Engineer: The target is a DUF4325 domain-containing protein: MKNIEISVAKDFSPAPGGRFKSQGDHSGEEFRDDILRPKLDIAIRENITLICNLDGCLGYPSSFLDESFGQLGREMKKKGIDILKYMTFISKDEPSLVENIQHYIRDN

The starting nanobody, numbered sequentially rather than by an antibody scheme, is: DVQLQESGGGLVQAGGSLRLSCAASGSILSLDAIGWWRQAPGKEREFVARISKSGKIKLADSVKGRFTISIDSAENTLALQMNRLKPEDTAVYYCFAIGDDAYWGQGTQVTVSS

In silico complex, binder last:
């Protein structure tokens, strides 16, 4: 099976919001539950890579990143799974964003 | 929390210019992005312009070639230079910032008369 690619801007929203669905549209919780987790589950099951394209958004609140990538990383770590084995990132516009996301996933 | 305060709105004739400013309570350079949205009466908010942390600028198609966005790091302010204004540019203009969350200012009214 070919690797999976998602675009946050095209597949979710070009304007990521805050942490929780209760706070407004396009939250980290919504992205995690509706887009990220389902695609990651496929990538793990098929032993392939989920490629996350981060370009095209207006910006990323750190609470969004922590609630989506960070919380999913913490959840899967409890199951003995390092999600970074199954994910890579594209961020040409903001290269430092990749390091920030990896930090949230590692639960630091 | 980031607090944002807009200024520079007012009444201007079509074809004229106006310069909006946004003062931020924390360092603008530490934000992931800062920019402008606007809302005309009875319409949804629409994106206008923003500068990313790396200095990359995005403008809405409707304002390209007429509006310029910039940061004055010495004054810690964001500016929007609006040239060749049209009646359809009439709106409340909101400063917005992306940091730990998304933050909005109170808005400043821009009215373009024919």
């Amino acid at each position: 099976m070919k690797n999976i690619e998602i675009s946050v801007a095209k597949d979710f929203s070009p304007a990521p919001g805050g942490r929780f669905k209760s706070q407004g549209d396009h939250s980290g919780e919504e992205f995690r539950d509706d887009i990220l987790r389902p695609k990651l589950d496929i990538a793990i099951r098929e032993n392939i890579t989920l490629i996350c394209n981060l370009d095209g958004c207006l910006g990323y609140p750190s609470s969004f990143l922590d609630e989506s990538f960070g919380q999913l990383g913490r959840e899967m770590k409890k199951k003995g799974i390092d999600i970074l084995k199954y994910m890579t990132f594209i961020s040409k516009d903001e290269p430092s964003l990749v390091e920030n996301i990896q930090h949230y996933i590692r639960d630091n | 929390d980031v607090q944002l305060q807009e200024s520079g709105g007012g009444l201007v004739q079509a074809g004229g210019s106006l310069r909006l400013s946004c003062a931020a309570s924390g360092s603008i350079l530490s934000l992931d992005a800062i920019g402008w949205w606007r809302q005309a009466p009875g319409k949804e908010r629409e994106f206008v312009a923003r500068i990313s942390k790396s200095g990359k600028i995005k403008l809405a198609d409707s304002v390209k070639g007429r509006f310029t966005i910039s940061i004055d790091s010495a004054e810690n302010t964001l500016a929007l230079q609006m040239n060749r204004l049209k009646p359809e540019d009439t709106a409340v203009y909101y400063c917005f910032a992306i940091g730990d969350d998304a933050y909005w200012g109170q808005g400043t009214q821009v009215t373009v008369s024919s």

Analyst: All structures and outcomes here are computed predictions about the interface, not measurements.

Engineer: Does threonine in place of the binder's Ser54 make a better binder?

Analyst: No, it is predicted to be poorer. Ser54, in CDR2, hydrogen-bonds to target Glu94, whereas threonine hardly reaches it, perhaps because its extra methyl group misaligns the hydroxyl. Binder Asp32 also loses its bond to the backbone of target Tyr60.

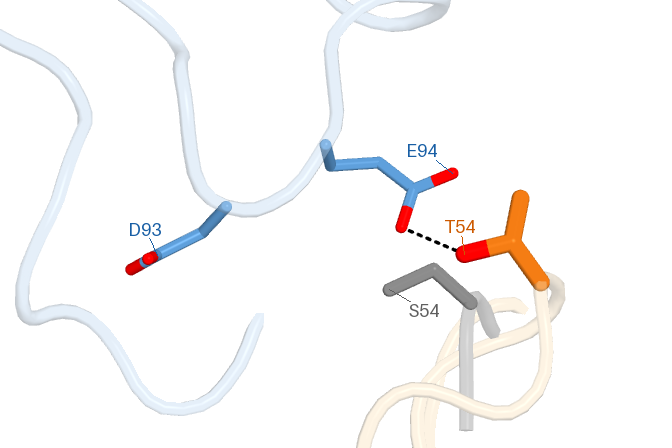
Threonine (orange) in place of Ser54 (gray), with target Asp93 and Glu94 (blue). In every panel, a dashed line is a polar contact in that particular model; the text counts only contacts that most of the models share.

Engineer: If the incumbent, still the starting design, acquires histidine in place of Ile98, which way does binding move?

Analyst: Sharply downward, the predictions say. This CDR3 isoleucine rests against target Gly59, Tyr60 and Pro61, and the mutant has no reliable binding pose. A flat, polar ring probably suits that surface poorly.

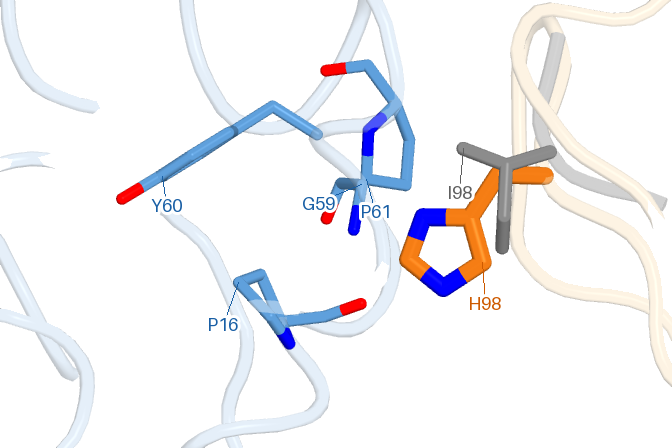
Histidine in place of Ile98, with target Pro16, Gly59, Tyr60 and Pro61.

Engineer: Would methionine in place of Lys58, with isoleucine in place of Gly99, set the binder back?

Analyst: No, it is a predicted step forward, and becomes the incumbent. In CDR2, the lysine only grazes target Gly56 and Leu58, while methionine packs against that leucine. Binder position 99 keeps its backbone bond to target Ser62. The hydrophobic contact plausibly helps, but neither substitution is tested alone.

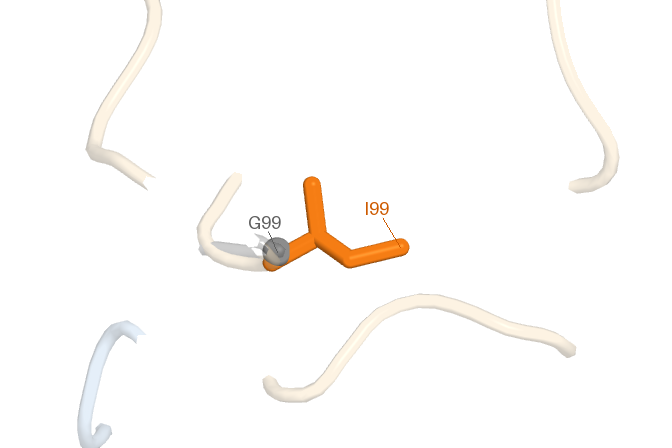
Isoleucine in place of Gly99, with no target residue near enough to draw.

Engineer: With valine in place of Ser52, does the binder hold on any differently?

Analyst: Yes, its modelled hold is much weaker. Valine lacks the hydroxyl that bonds this CDR2 serine to target Glu94, a likely cause. Binder Asp32 and Arg50 also lose contacts, although Phe96 gains packing against target Leu58 and binder Asp101 gains a bond to target Gly18.

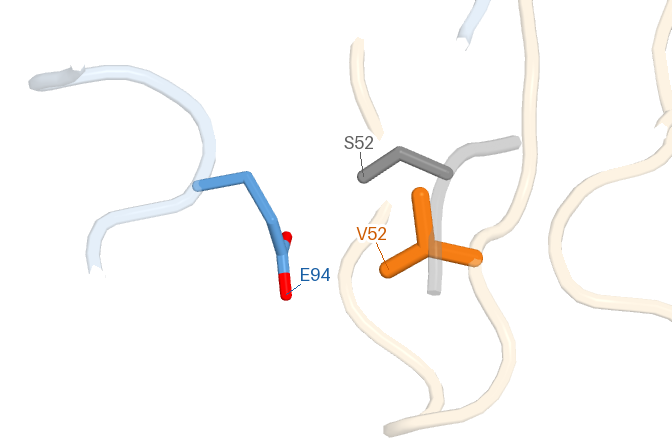
Valine in place of Ser52, with target Glu94.

Engineer: Is the mutant with alanine in place of Asp100 better than the incumbent?

Analyst: No, it is predicted to be far poorer. Asp100, in CDR3, hydrogen-bonds to target Ser63, and the mutant cannot be placed with confidence. Those bonds use the binder's backbone, which alanine retains, so the contacts don't explain the loss.

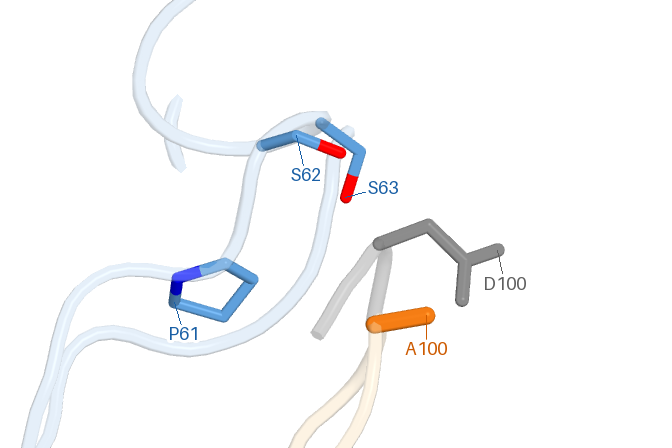
Alanine in place of Asp100, with target Pro61, Ser62 and Ser63.

Engineer: Suppose the incumbent takes glycine in place of Asp32 and serine in place of Asp100. Where does binding go?

Analyst: Far downward in the prediction, with no dependable pose. Asp32, in CDR1, bonds to the backbone of target Tyr60, and binder Asp100 to target Ser63. Both substitutions remove a negative charge, and either could be responsible.

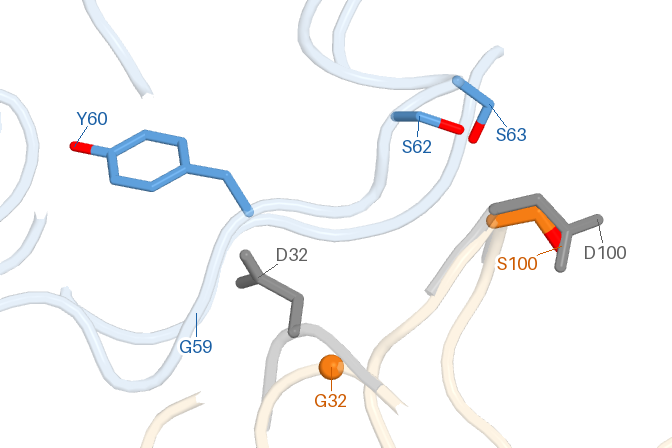
Glycine in place of Asp32 and serine in place of Asp100, with target Gly59, Tyr60, Ser62 and Ser63.

Engineer: Would threonine in place of Ser54, plus valine in place of Asp100, be a step backward for the binder?

Analyst: Yes, computed binding worsens greatly. In the incumbent these positions bond to target Asp93, Glu94 and Ser63, but the mutant's placement is uncertain. Threonine alone does less harm in the starting design, suggesting that valine adds to the damage.

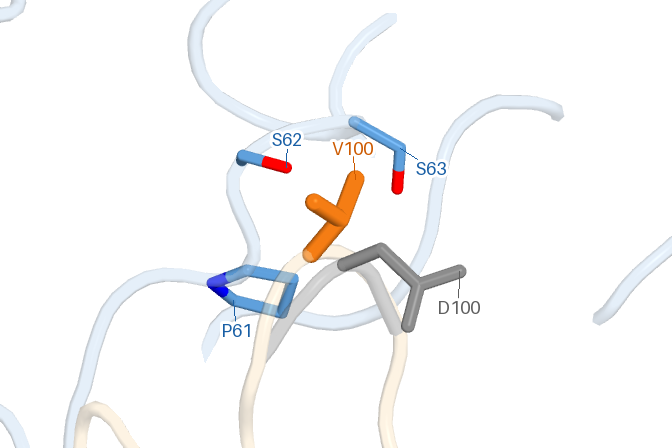
Valine in place of Asp100, laid onto the earlier design's pose, with target Pro61, Ser62 and Ser63.

Engineer: Does the binder's grip change with tyrosine in place of Phe96 and leucine in place of Asp100?

Analyst: Yes, it is expected to loosen greatly. Phe96, in CDR3, only brushes target Leu58, while binder Asp100 bonds to target Ser63. No trustworthy pose emerges, and the added hydroxyl cannot be judged apart from the lost aspartate.

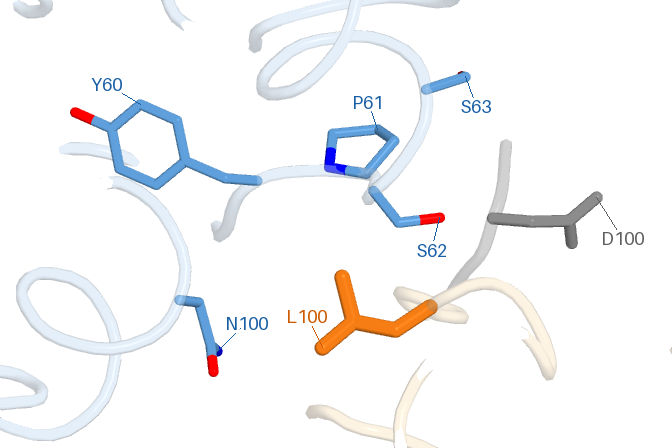
Leucine in place of binder Asp100, with target Tyr60, Pro61, Ser62, Ser63 and Asn100.

Engineer: Does isoleucine in place of Asp32 give a better binder?

Analyst: No, a far poorer one by prediction, with no settled pose. Isoleucine's side chain cannot reproduce the hydrogen bond to the backbone of target Tyr60, and a branched hydrocarbon may fit badly beside that polar backbone.

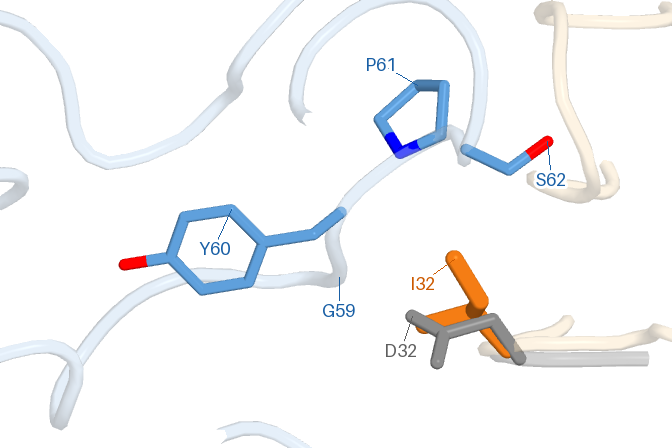
Isoleucine in place of Asp32, laid onto the earlier design's pose, with target Gly59 through Ser62.

Engineer: If the incumbent gets asparagine in place of Ser54 and serine in place of Asp100, which way does binding move?

Analyst: Steeply downward, as modelled. The original residues bond to target Asp93, Glu94 and Ser63, while the mutant's contacts cannot be reliably assigned. Keeping both positions polar is apparently not enough.

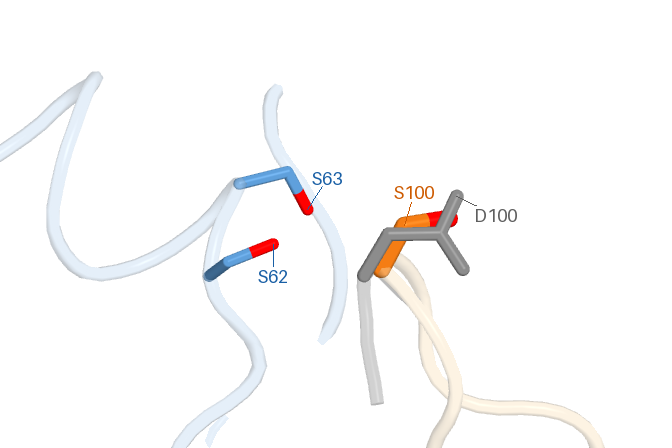
Serine in place of Asp100, with target Ser62 and Ser63.

Engineer: Would glutamate in place of Asp32, with aspartate in place of Ile99, be a setback for the binder?

Analyst: No, it is a predicted advance, and both join the incumbent. Glu32 only skims target Tyr60, giving up the hydrogen bond, while binder Asp99 keeps the backbone bond to target Ser62. These contacts don't account for the gain, and neither substitution can be credited alone.

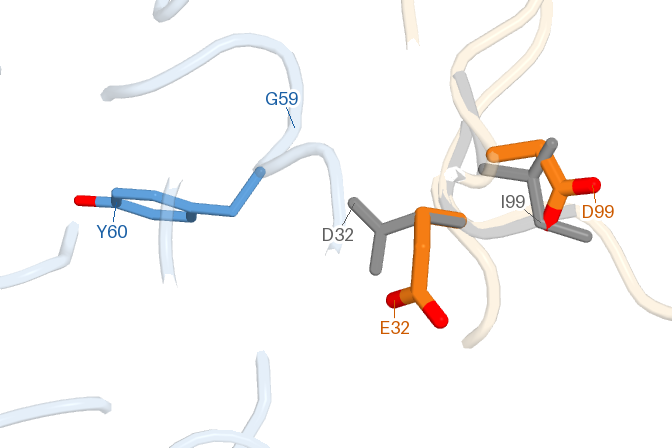
Glutamate in place of Asp32 and aspartate in place of Ile99, with target Gly59 and Tyr60.

Engineer: Does the binder hold differently with tryptophan in place of Asp101?

Analyst: Yes, it loses much of its predicted hold. This CDR3 aspartate lightly touches target Gly18, Pro61 and Ser63, and the mutant finds no convincing pose. The large indole ring may simply lack room.

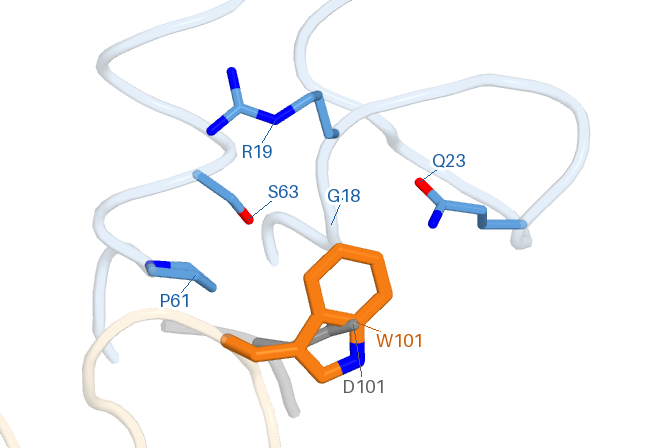
Tryptophan in place of Asp101, with target Gly18, Arg19, Gln23, Pro61 and Ser63.

Engineer: Is the binder better with glycine in place of Ser54?

Analyst: No, it is computed to be poorer. Serine bonds to target Glu94 and the Asp93 backbone, whereas glycine makes no lasting contact. Binder Arg50 also stops packing against target Leu58. New contacts from binder Lys56, Met58 and Asp101 apparently fail to compensate.

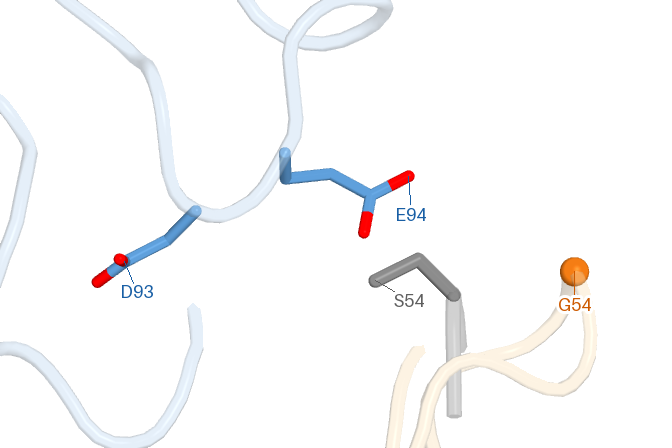
Glycine in place of Ser54, with target Asp93 and Glu94.

Engineer: And where does binding go if the incumbent has methionine in place of Ser54?

Analyst: Downward, according to the prediction. Methionine lies against target Glu94 but loses the hydrogen bonds to it and to Asp93. Together with threonine and glycine, this suggests the site prefers a small, precisely placed hydroxyl.

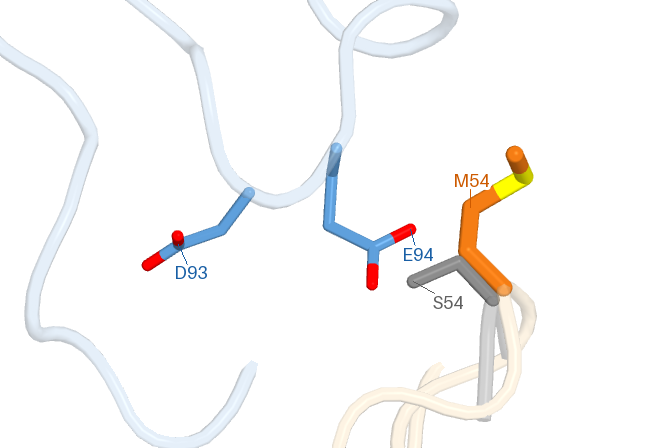
Methionine in place of Ser54, with target Asp93 and Glu94.

Engineer: Would methionine in place of the binder's Ile98 be a step backward?

Analyst: Yes, predicted binding falls a long way. Packing against target Gly59, Tyr60 and Pro61 gives way to an uncertain pose. Since methionine is also hydrophobic, isoleucine's compact, branched shape probably matters.

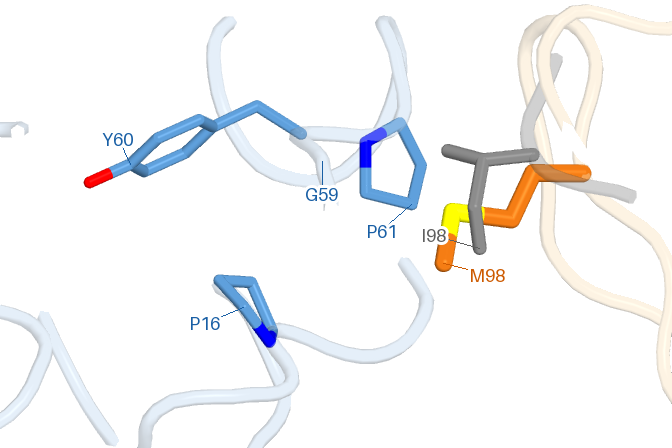
Methionine in place of Ile98, with target Pro16, Gly59, Tyr60 and Pro61.

Engineer: Do methionine in place of Ser52 and asparagine in place of Asp101 alter the binder's hold?

Analyst: Yes, the modelled hold weakens greatly. Methionine trades the hydrogen bond to target Glu94 for packing. Asparagine turns a glancing contact into a bond to the backbone of target Gly18, and binder Lys56 gains one to target Lys92. The valine mutant at 52 points to the lost hydroxyl as a cause, though this pair cannot establish that.

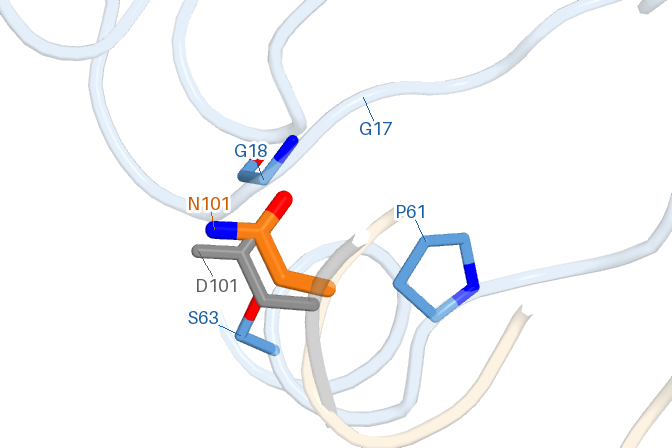
Asparagine in place of Asp101, with target Gly17, Gly18, Pro61 and Ser63.

Engineer: Does the mutant with tyrosine in place of Ser52 and phenylalanine in place of Asp100 beat the incumbent?

Analyst: No, it is expected to bind far more poorly, and has no credible pose. Bulky rings replace small residues that bond to target Glu94 and Ser63, so crowding at either site is possible.

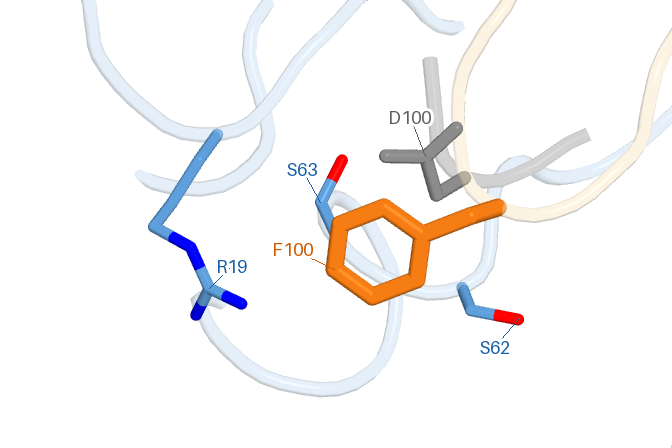
Phenylalanine in place of Asp100, with target Arg19, Ser62 and Ser63.

Engineer: If the incumbent acquires asparagine in place of Ala102, which way does binding move?

Analyst: Upward in the prediction, so the substitution is kept. This CDR3 alanine has no consistent target contact, while asparagine hydrogen-bonds to the backbone of target Pro16. Binder Ile98 also gains packing against target Leu58. The longer, polar side chain seems to reach a loop that alanine cannot.

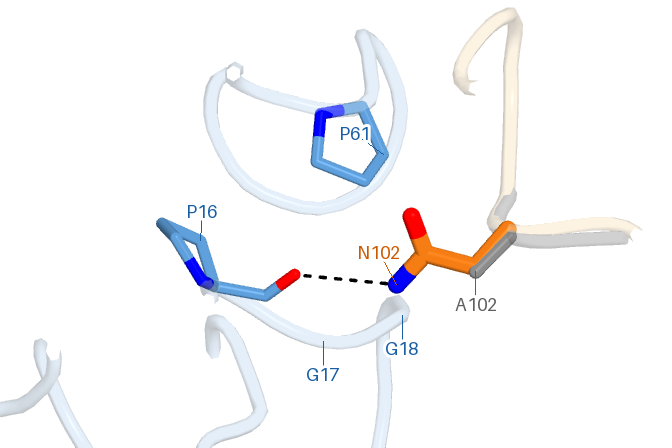
Asparagine in place of Ala102, with target Pro16, Gly17, Gly18 and Pro61.

Engineer: Which design is best overall?

Analyst: The one carrying Glu32, Met58, Asp99 and Asn102. It is predicted to bind far better than the start, with a confidently modelled interface: DVQLQESGGGLVQAGGSLRLSCAASGSILSLEAIGWWRQAPGKEREFVARISKSGKIMLADSVKGRFTISIDSAENTLALQMNRLKPEDTAVYYCFAIDDDNYWGQGTQVTVSS

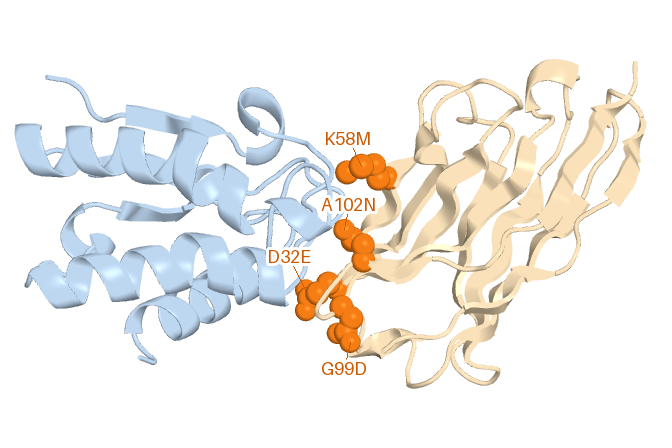
The final complex, with the target pale blue, the binder pale orange and side chains that differ from the start as orange spheres.

Engineer: So what does this target want from a binder?

Analyst: The predictions favor hydrophobic packing around target Leu58, supplied by binder Trp37, Phe47, Met58 and Ile98, with Arg50 both packing there and bonding to the target backbone. Binder Ile98 also covers target Gly59 through Pro61, where neither histidine nor methionine can stand in.

At target Asp93 and Glu94, they favor small hydroxyls, binder Ser52 and Ser54, with Lys56 packing alongside. In CDR3, they favor backbone bonds from positions 99 and 100 to target Ser62 and Ser63, and asparagine at 102 reaching target Pro16. Binder position 99 keeps its bond with quite different side chains, while the best designs keep an acidic residue at 32.

They argue against replacing either binder serine, putting isoleucine at 32 or tryptophan at 101, and giving up Asp100. Every mutant lacking that aspartate fares far worse, so a residue that bonds through its backbone is not necessarily free to change.